User: The target is a DUF1553 domain-containing protein from an unclassified Marseillevirus.

Target sequence: MSVEFGSFNELSRCLRSKATSELSSNVIRAVAAKFANAKITSDAEATERLKEAFRQVSYVRNTNNLSNAEQDIVAGSLFECSKTQ

Starting antibody Fv, numbered sequentially along each chain: VH: QVQLQQSGPGLVKPSQTLSLTCGISGDSVNTDFVGWNWLRQSPSRGLEWLGRTYYYDRWQNDYAVSMKSRITINPDTSRNQFSLQLNSVTPEDTAVYYCARPGRGFLFGVFSGLGVWGRGTLVTVSS VL: QSVLTQPPSASGTPGQRVTISCSGSSSNIGSSYVNWYQQVPGKPPKLLIYYNSNRPSGVSDRFSGSKSGTSASLAISGLQSEDEADYYCEARDTKLDETVFGGGTKLTVL

Predicted structure:
């Protein structure tokens, strides 16, 4: 199984819609940047991209990592915004 | 293939500490971003998530609010296992306890549903 | 009391399609994903559906999941006697900041 993602703008719009008000714009942009136009075929690749997105959020916030709830919402929203092949 | 092997006593007296261990084969407990979960199930309360530990940057703990004052979940990298300690137990803590991890091979499965489960350990809290 | 609400029981005859509902709120189903588990008596739960609608390898395509608003549904088509089991929904709750389960639905195959 593989999943694909649309452009940065398409993915950002989808994430904002699916995550409602639970994720800030900074989180949405960081996540979208790491997954835009990607085709992901393994759990390991998905994990590495998530780690990179979470690291970018921490850098932008200059504070702690995403909460456990935010991490779970990011993962679920990404999957809902993906195209399964 | 990942497998989980539970061990620990089946009988605990009230006010004592419940201690269970979950051994891991086919994976490493310190695999980045894998949640190592404990759950329990009883007829009166159904299936309850107790908490998880996972490694991201450092070991993280994520506990159910009702359990935070009494629960500890610890990884043991040298033995490739993780444990549950639940302090000050009462008969309401009688349940089948499960360890579980997200399934391998699921895209974004690090945070997805629990695909690998231990067989369960019945723990009875009684005088 | 469970955070997610499921009917306590459901039933059907072989070959029928049965649905099991899971009702939550904006802080759980409404803002995250839903997983489903099947549990046969005496065994641990088995993951049936993840991320609302996806099946792990080895799970029959007779099982399907969906989510709408703050509710989710598990559908079982072509019901078989081996489908007789307890079914649980699960989601992350962002206000409680923990994983929450439904109370379970006992499915009887008549």
């Amino acid at each position: 199984m593989s999943v694909e993602f649309g452009s940065f703008n398409e993915l950002s719009r989808c994430l904002r819609s699916k995550a409602t008000s639970e994720l800030s714009s900074n989180v949405i942009r960081a996540v979208a940047a790491k997954f835009a136009n990607a085709k992901i075929t393994s759990d390991a690749e998905a994990t590495e991209r998530l780690k990179e997105a979470f690291r970018q959020v921490s850098y932008v916030r200059n504070t702690n990592n995403l909460s456990n709830a935010e991490q779970d919402i990011v993962a679920g929203s990404l999957f809902e915004c993906s195209k399964t092949q | 293939q990942v497998q989980l092997q539970q061990s620990g006593p089946g009988l605990v007296k009230p006010s004592q500490t419940l201690s269970l261990t979950c051994g891991i084969s086919g994976d490493s407990v310190n695999t980045d971003f894998v949640g190592w979960n404990w759950l329990r199930q009883s007829p009166s309360r159904g299936l309850e998530w107790l908490g998880r530990t996972y490694y991201y940057d450092r070991w993280q703990n994520d506990y159910a609010v009702s359990m935070k004052s009494r629960i500890t979940i610890n990884p043991d990298t040298s033995r490739n296992q993780f444990s549950l300690q639940l302090n000050s137990v009462t008969p309401e803590d009688t349940a089948v306890y499960y360890c579980a991890r997200p399934g391998r091979g699921f895209l974004f499965g690090v945070f997805s549903g629990l695909g690998v489960w231990g067989r369960g350990t019945l723990v009875t809290v009684s005088s | 009391q469970s955070v997610l609400t499921q009917p306590p029981s459901a039933s059907g005859t072989p070959g029928q399609r049965v649905t099991i509902s899971c009702s939550g709120s904006s802080s759980n189903i409404g803002s995250s994903y839903v997983n489903w588990y099947q549990q046969v008596p005496g065994k641990p739960p088995k993951l049936l559906i993840y991320y609302n609608s996806n099946r792990p390898s080895g799970v029959s395509d007779r099982f399907s999941g969906s989510k709408s608003g703050t509710s989710a549904s598990l559908a079982i088509s072509g019901l078989q006697s081996e489908d007789e089991a307890d079914y649980y929904c699960e989601a992350r709750d962002t206000k409680l900041d923990e994983t929450v389960f439904g109370g379970g639905t006992k499915l009887t195959v008549l």

Expert: Every structure and effect I describe is computed rather than measured.

User: If VH G109P were made, would you call the result a stronger or weaker binder?

Expert: Neither; predicted binding is comparable. This CDR-H3 position makes no steady target contact as glycine or as the more rigid proline. Elsewhere, VL Asn52 loses its hydrogen bond to target Glu80. The starting design remains the running best.

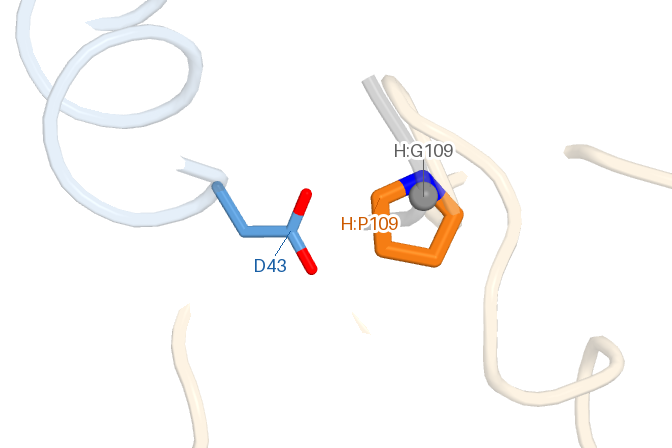
VH G109P near target Asp43, with the old side chain gray, the new one orange and the target blue. Only one of the repeated predictions is pictured each time, with dashes for its possible hydrogen bonds; only those that persist from model to model count as bonds in the text.

User: Is VL S31A+Y33F tolerated without loss of affinity?

Expert: Yes, and predicted affinity even improves greatly, making this the running best. In CDR-L1, Ser31 only grazes target Thr20 and Ile73, whereas alanine rests against Glu22. VL Tyr33 gives up a hydrogen bond to target Asp72, and phenylalanine lies along Ile73, Gly76 and Glu80. That helical face may prefer a nonpolar ring, though this step cannot separate the two mutations.

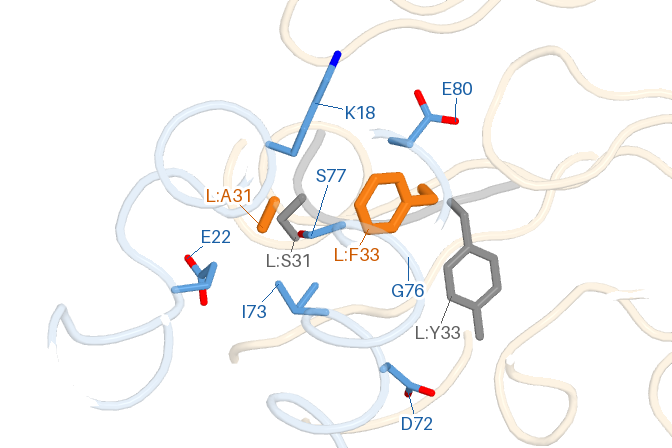
VL S31A+Y33F with target Glu22, Asp72, Ile73, Gly76 and Glu80.

User: I'd welcome your opinion on whether VH Y54M + VL T99F pushes affinity up or down.

Expert: Up, by the prediction, so both carry forward. In CDR-H2, methionine loses the tyrosine's hydrogen bonds to target Asn68 and Gln71, while VH Asp57 gains a salt bridge to target Arg55 and VH Gln60 a hydrogen bond to target Gln71. In CDR-L3, Thr99 has no steady contact and phenylalanine just reaches target Asp72. These contacts leave open which mutation helps.

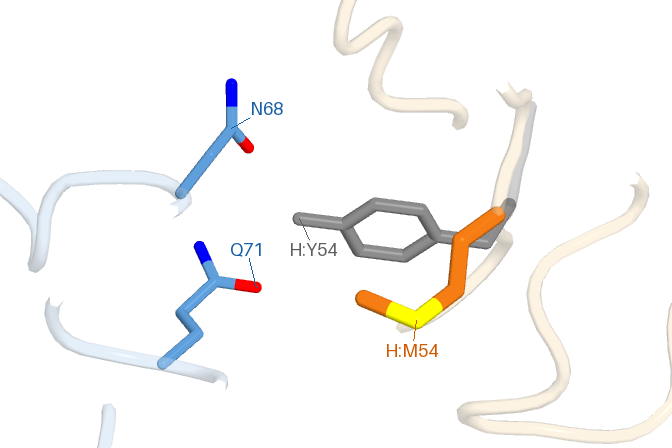
VH Y54M with target Asn68 and Gln71.

User: Does the VH F106Y variant bind less well than the running best?

Expert: No, it is predicted to bind about as well. This CDR-H3 ring trades target Val3 for Met1 and Thr84, and its new hydroxyl finds no hydrogen bond on the target. The mutation is not kept.

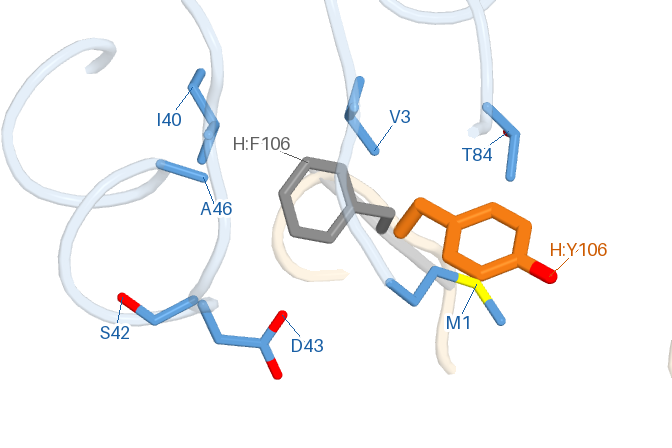
VH F106Y with target Met1, Val3 and Thr84.

User: Tell me what VH M54Y does to affinity.

Expert: It raises predicted affinity, giving a new running best. Methionine only brushes target Gln71; the restored tyrosine presses against it and hydrogen-bonds to both it and Asn68. That apparently outweighs the polar contacts lost by VH Asp57, Gln60 and Asp62. The reversal also isolates VL T99F as the helpful half of the earlier pair.

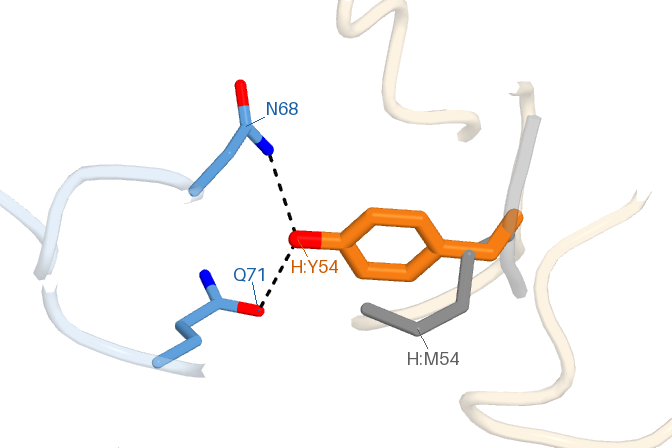
VH M54Y with target Asn68 and Gln71.

User: Would VL F99M make a stronger or weaker binder?

Expert: Weaker, as modelled, so VL Phe99 stays. Both side chains hardly reach target Asp72, and VL Asn54 and Arg92 actually gain contacts, so the interface does not explain the loss. Perhaps the ring supports the antibody's own loops.

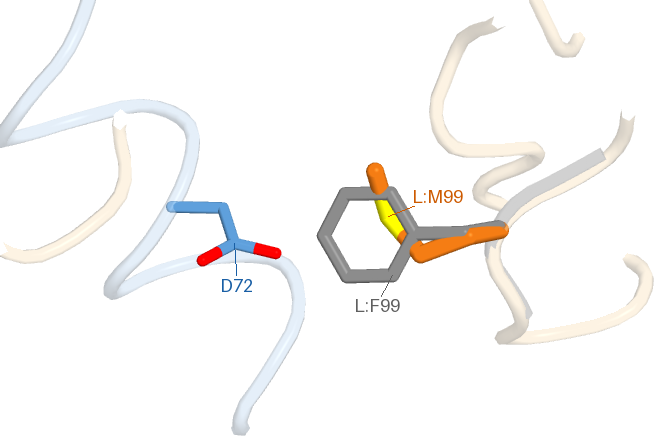
VL F99M beside target Asp72.

User: Is VL Y51D tolerated without loss of affinity?

Expert: No, predicted affinity falls sharply, and tyrosine is retained. In CDR-L2, Tyr51 covers target Gly76 and Phe79, while aspartate scarcely meets Phe79 and Glu80. The likely costs are lost aromatic packing and a negative charge placed near a glutamate.

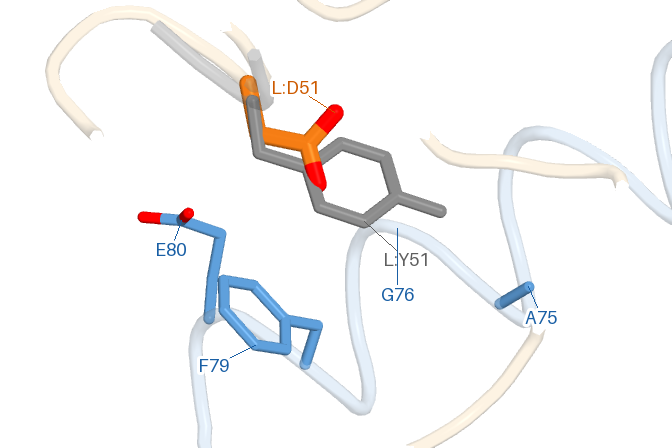
VL Y51D with target Gly76, Phe79 and Glu80.

User: Does VH F108L+F111Y push affinity up or down?

Expert: Down, in the prediction, so neither is kept. In CDR-H3, Phe108 sits against target Ala46 and Leu78, and VH Phe111 against target Leu50, Gln71, Asp72 and Ala75. Afterwards, the leucine merely skims target Phe79, and the tyrosine Asp72. This largely hydrophobic surface between helices seems to suit phenylalanines, but either mutation could be responsible.

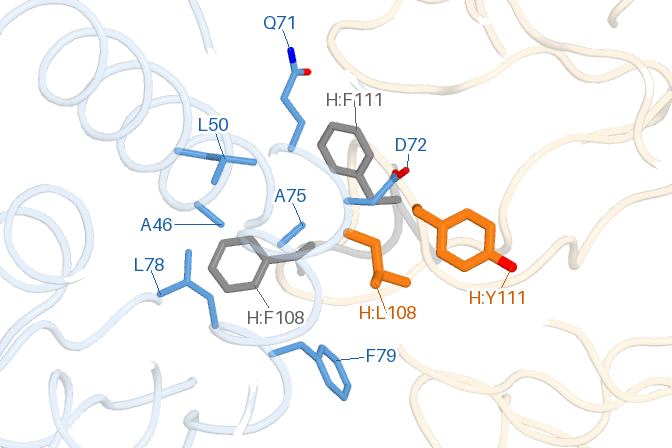
VH F108L+F111Y with target Ala46, Leu50, Asp72, Ala75 and Leu78.

User: Does VH F111W + VL F33W bind less well than the running best?

Expert: Yes, it is predicted to bind far less well, and is dropped. VH Trp111 keeps the phenylalanine's partners and adds a hydrogen bond to target Asp72. VL Trp33 keeps target Ile73 and Gly76 but exchanges Ser77 and Glu80 for Asp72. The contacts hardly explain so large a loss; one or both bulkier rings may fit poorly.

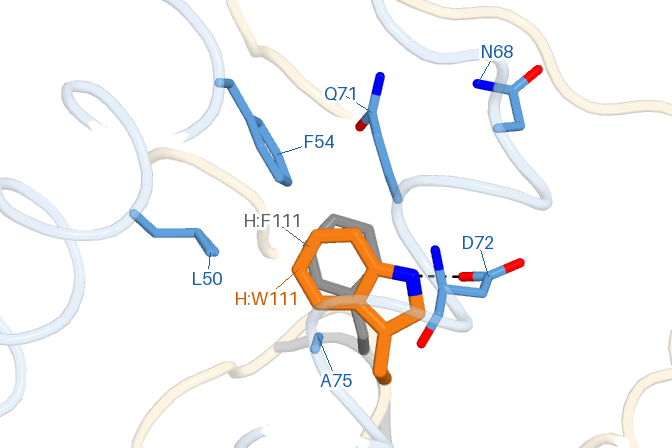
VH F111W with target Leu50, Gln71, Asp72 and Ala75.

User: Tell me what VL G30S does to affinity.

Expert: It leaves predicted affinity about unchanged. Either residue at this CDR-L1 position makes only glancing contact with target Thr20, suggesting a peripheral role. VH Phe106 and Phe108 pick up some packing without evident benefit, and the running best stands.

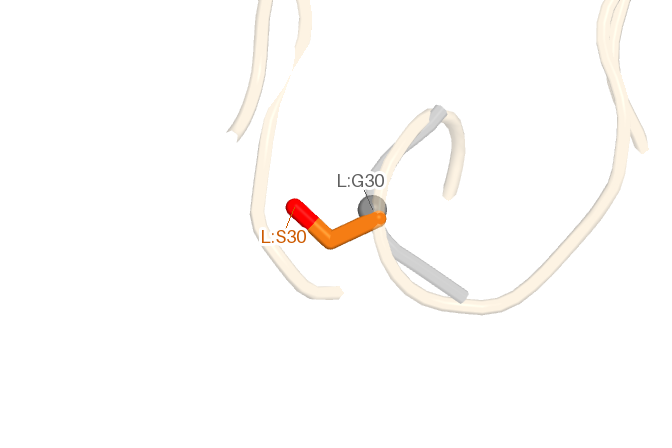
VL G30S, with no target residue close enough to be drawn.

User: With VH Y56F, would you call the binder stronger or weaker?

Expert: Neither; computed binding is comparable, so tyrosine stays. Both CDR-H2 rings lean on target Lys51 and Phe54, which suggests the hydroxyl is dispensable. Phenylalanine also reaches target Arg55, and VH Asp57 forms a salt bridge to that arginine, with no clear net gain.

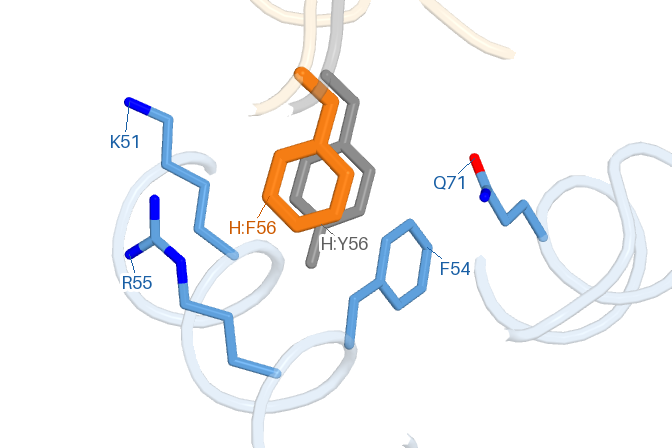
VH Y56F with target Lys51, Phe54 and Arg55.

User: Is VL Y51F+N52Q tolerated without loss of affinity?

Expert: No, modelled affinity drops, and the pair is set aside. In CDR-L2, Phe51 still covers target Gly76 and Phe79, and VL Gln52 hydrogen-bonds to target Glu80, which the shorter asparagine hardly reaches. These contacts do not account for the decline, but they show that an added hydrogen bond need not mean a better design.

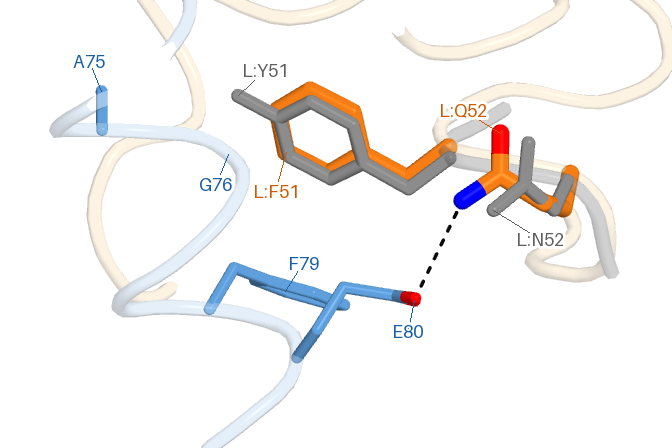
VL Y51F+N52Q with target Gly76, Phe79 and Glu80.

User: In your opinion, does VH R52T push affinity up or down?

Expert: Far down, by the prediction, so arginine stays. In CDR-H2, Arg52 forms a salt bridge with target Asp72, while the short, neutral threonine makes no lasting contact. VH Phe111 also loses its packing against target Gln71 and Ala75, so the arginine may both pair a charge and help seat that ring.

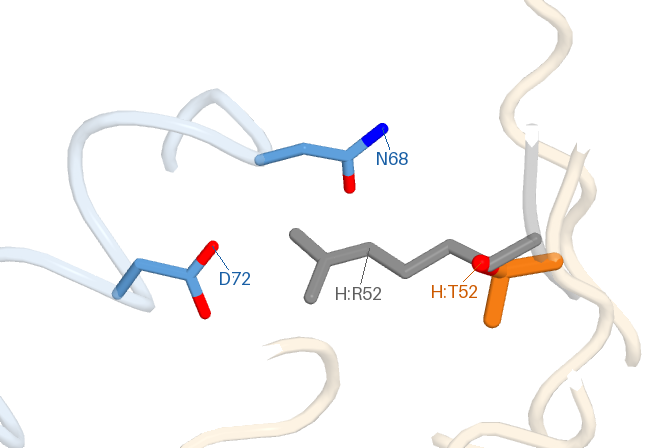
VH R52T with target Asn68 and Asp72.

User: Does VH F33G+F106E bind less well than the running best?

Expert: Yes, predicted binding is much weaker, and neither carries forward. In CDR-H1, Phe33 nestles among target Thr47, Leu50, Lys51 and Phe54; glycine only grazes Thr47. VH Phe106, which in the running best meets target Phe79, becomes a glutamate at the edge of target Asp43. Lost aromatic packing probably outweighs the new salt bridges from VH Asp57 to target Lys51 and Arg55, though each mutation's share is unknown.

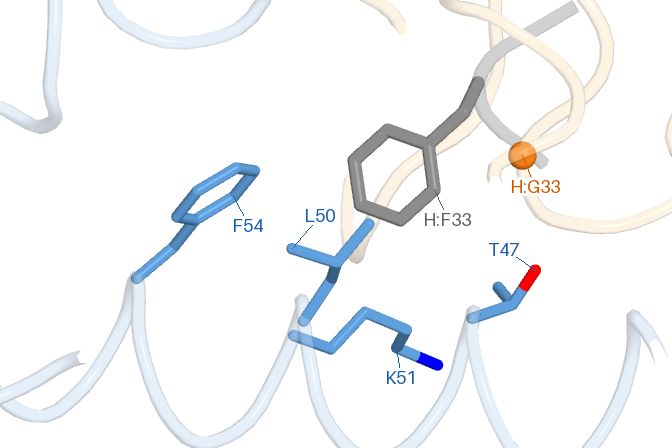
VH F33G with target Thr47, Leu50, Lys51 and Phe54.

User: Tell me what VH F33L + VL A31N does to affinity.

Expert: It lowers predicted affinity, leaving the running best in place. VH Leu33 reaches the same target residues as phenylalanine, though it may fill the space less fully. VL Asn31 contacts target Ser21 instead of the alanine's partner Glu22, and VL Thr94 loses its hydrogen bond and packing with that glutamate. Either site could explain this step.

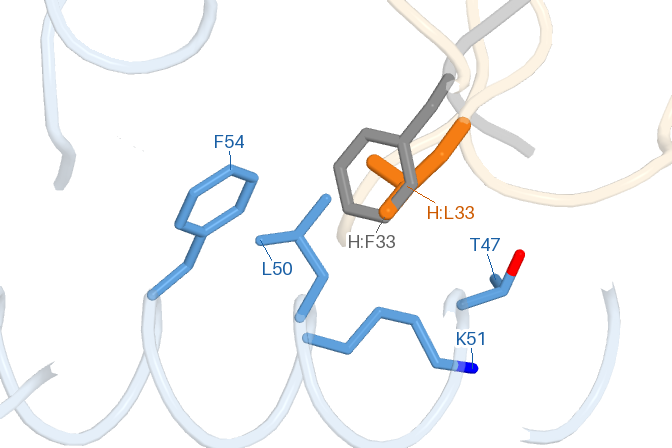
VH F33L with target Thr47, Leu50, Lys51 and Phe54.

User: Would VH D57E + VL Y50S give a stronger or weaker binder?

Expert: Weaker, as computed, so both are discarded. In CDR-H2, Asp57 only brushes target Asn65, and glutamate is similarly marginal near Arg55 and Asn65. VL framework Tyr50 rests on target Phe79, a contact serine loses, and VL Thr94 again lets go of target Glu22. The missing ring is a plausible cause, but it is not isolated.

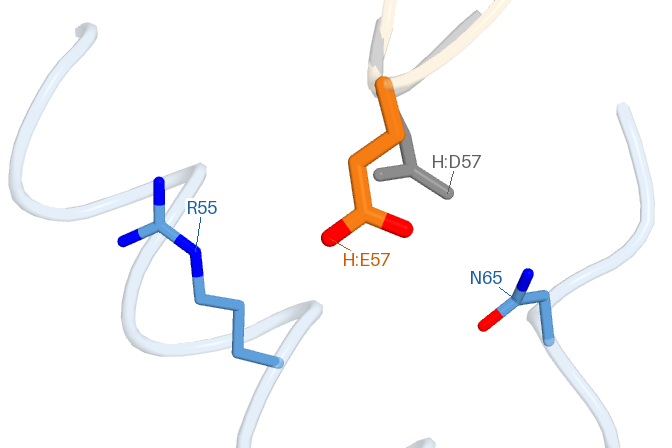
VH D57E with target Arg55 and Asn65.

User: Is VL F33H tolerated without loss of affinity?

Expert: No, affinity is expected to fall, so phenylalanine stays. VL Phe33 spans target Ile73, Gly76, Ser77 and Glu80, whereas histidine just skims Asp72 and Gly76. The smaller, more polar ring seems to cover this helix poorly, even though VL Asn52 regains its hydrogen bond to target Glu80.

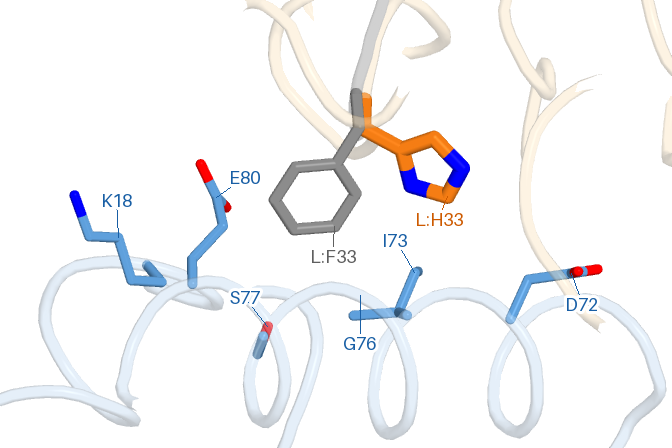
VL F33H with target Asp72, Ile73, Gly76, Ser77 and Glu80.

User: Which design is best overall?

Expert: The one carrying VL S31A+Y33F+T99F with the original VH, which is predicted to bind far better than the start, with a confidently modelled interface.

Its sequence: VH: QVQLQQSGPGLVKPSQTLSLTCGISGDSVNTDFVGWNWLRQSPSRGLEWLGRTYYYDRWQNDYAVSMKSRITINPDTSRNQFSLQLNSVTPEDTAVYYCARPGRGFLFGVFSGLGVWGRGTLVTVSS VL: QSVLTQPPSASGTPGQRVTISCSGSSSNIGASFVNWYQQVPGKPPKLLIYYNSNRPSGVSDRFSGSKSGTSASLAISGLQSEDEADYYCEARDTKLDEFVFGGGTKLTVL

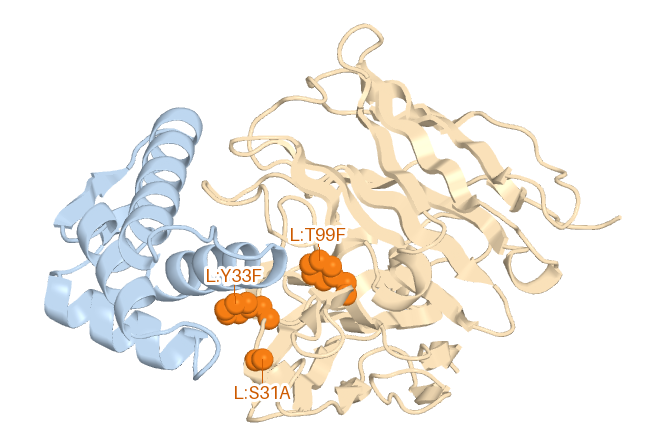
The whole final complex, with the target pale blue, the binder pale orange and the side chains of VL S31A+Y33F+T99F as orange spheres.

User: What does this target want from a binder?

Expert: The predictions favor aromatic rings fitted against its helices. Phenylalanines at VH 33, 108 and 111 cover the surface around target Ala46, Leu50, Phe54 and Leu78, while VL Phe33, Tyr50 and Tyr51 cover the stretch around target Gly76 and Phe79. The favored polar anchors are VH Arg52, pairing with target Asp72 as VL Arg92 also does, and VH Tyr54, hydrogen-bonding to target Asn68 and Gln71. Small VL Ala31 belongs to the best design, though it is never tested alone, and phenylalanine is preferred at VL 99 despite little direct contact.

They disfavor replacing VH Arg52 with a short neutral residue, putting an acid at VL 51 or using histidine at VL 33. Combinations that shrink the packing rings or enlarge them to tryptophan also fare poorly, even when they add hydrogen bonds or salt bridges.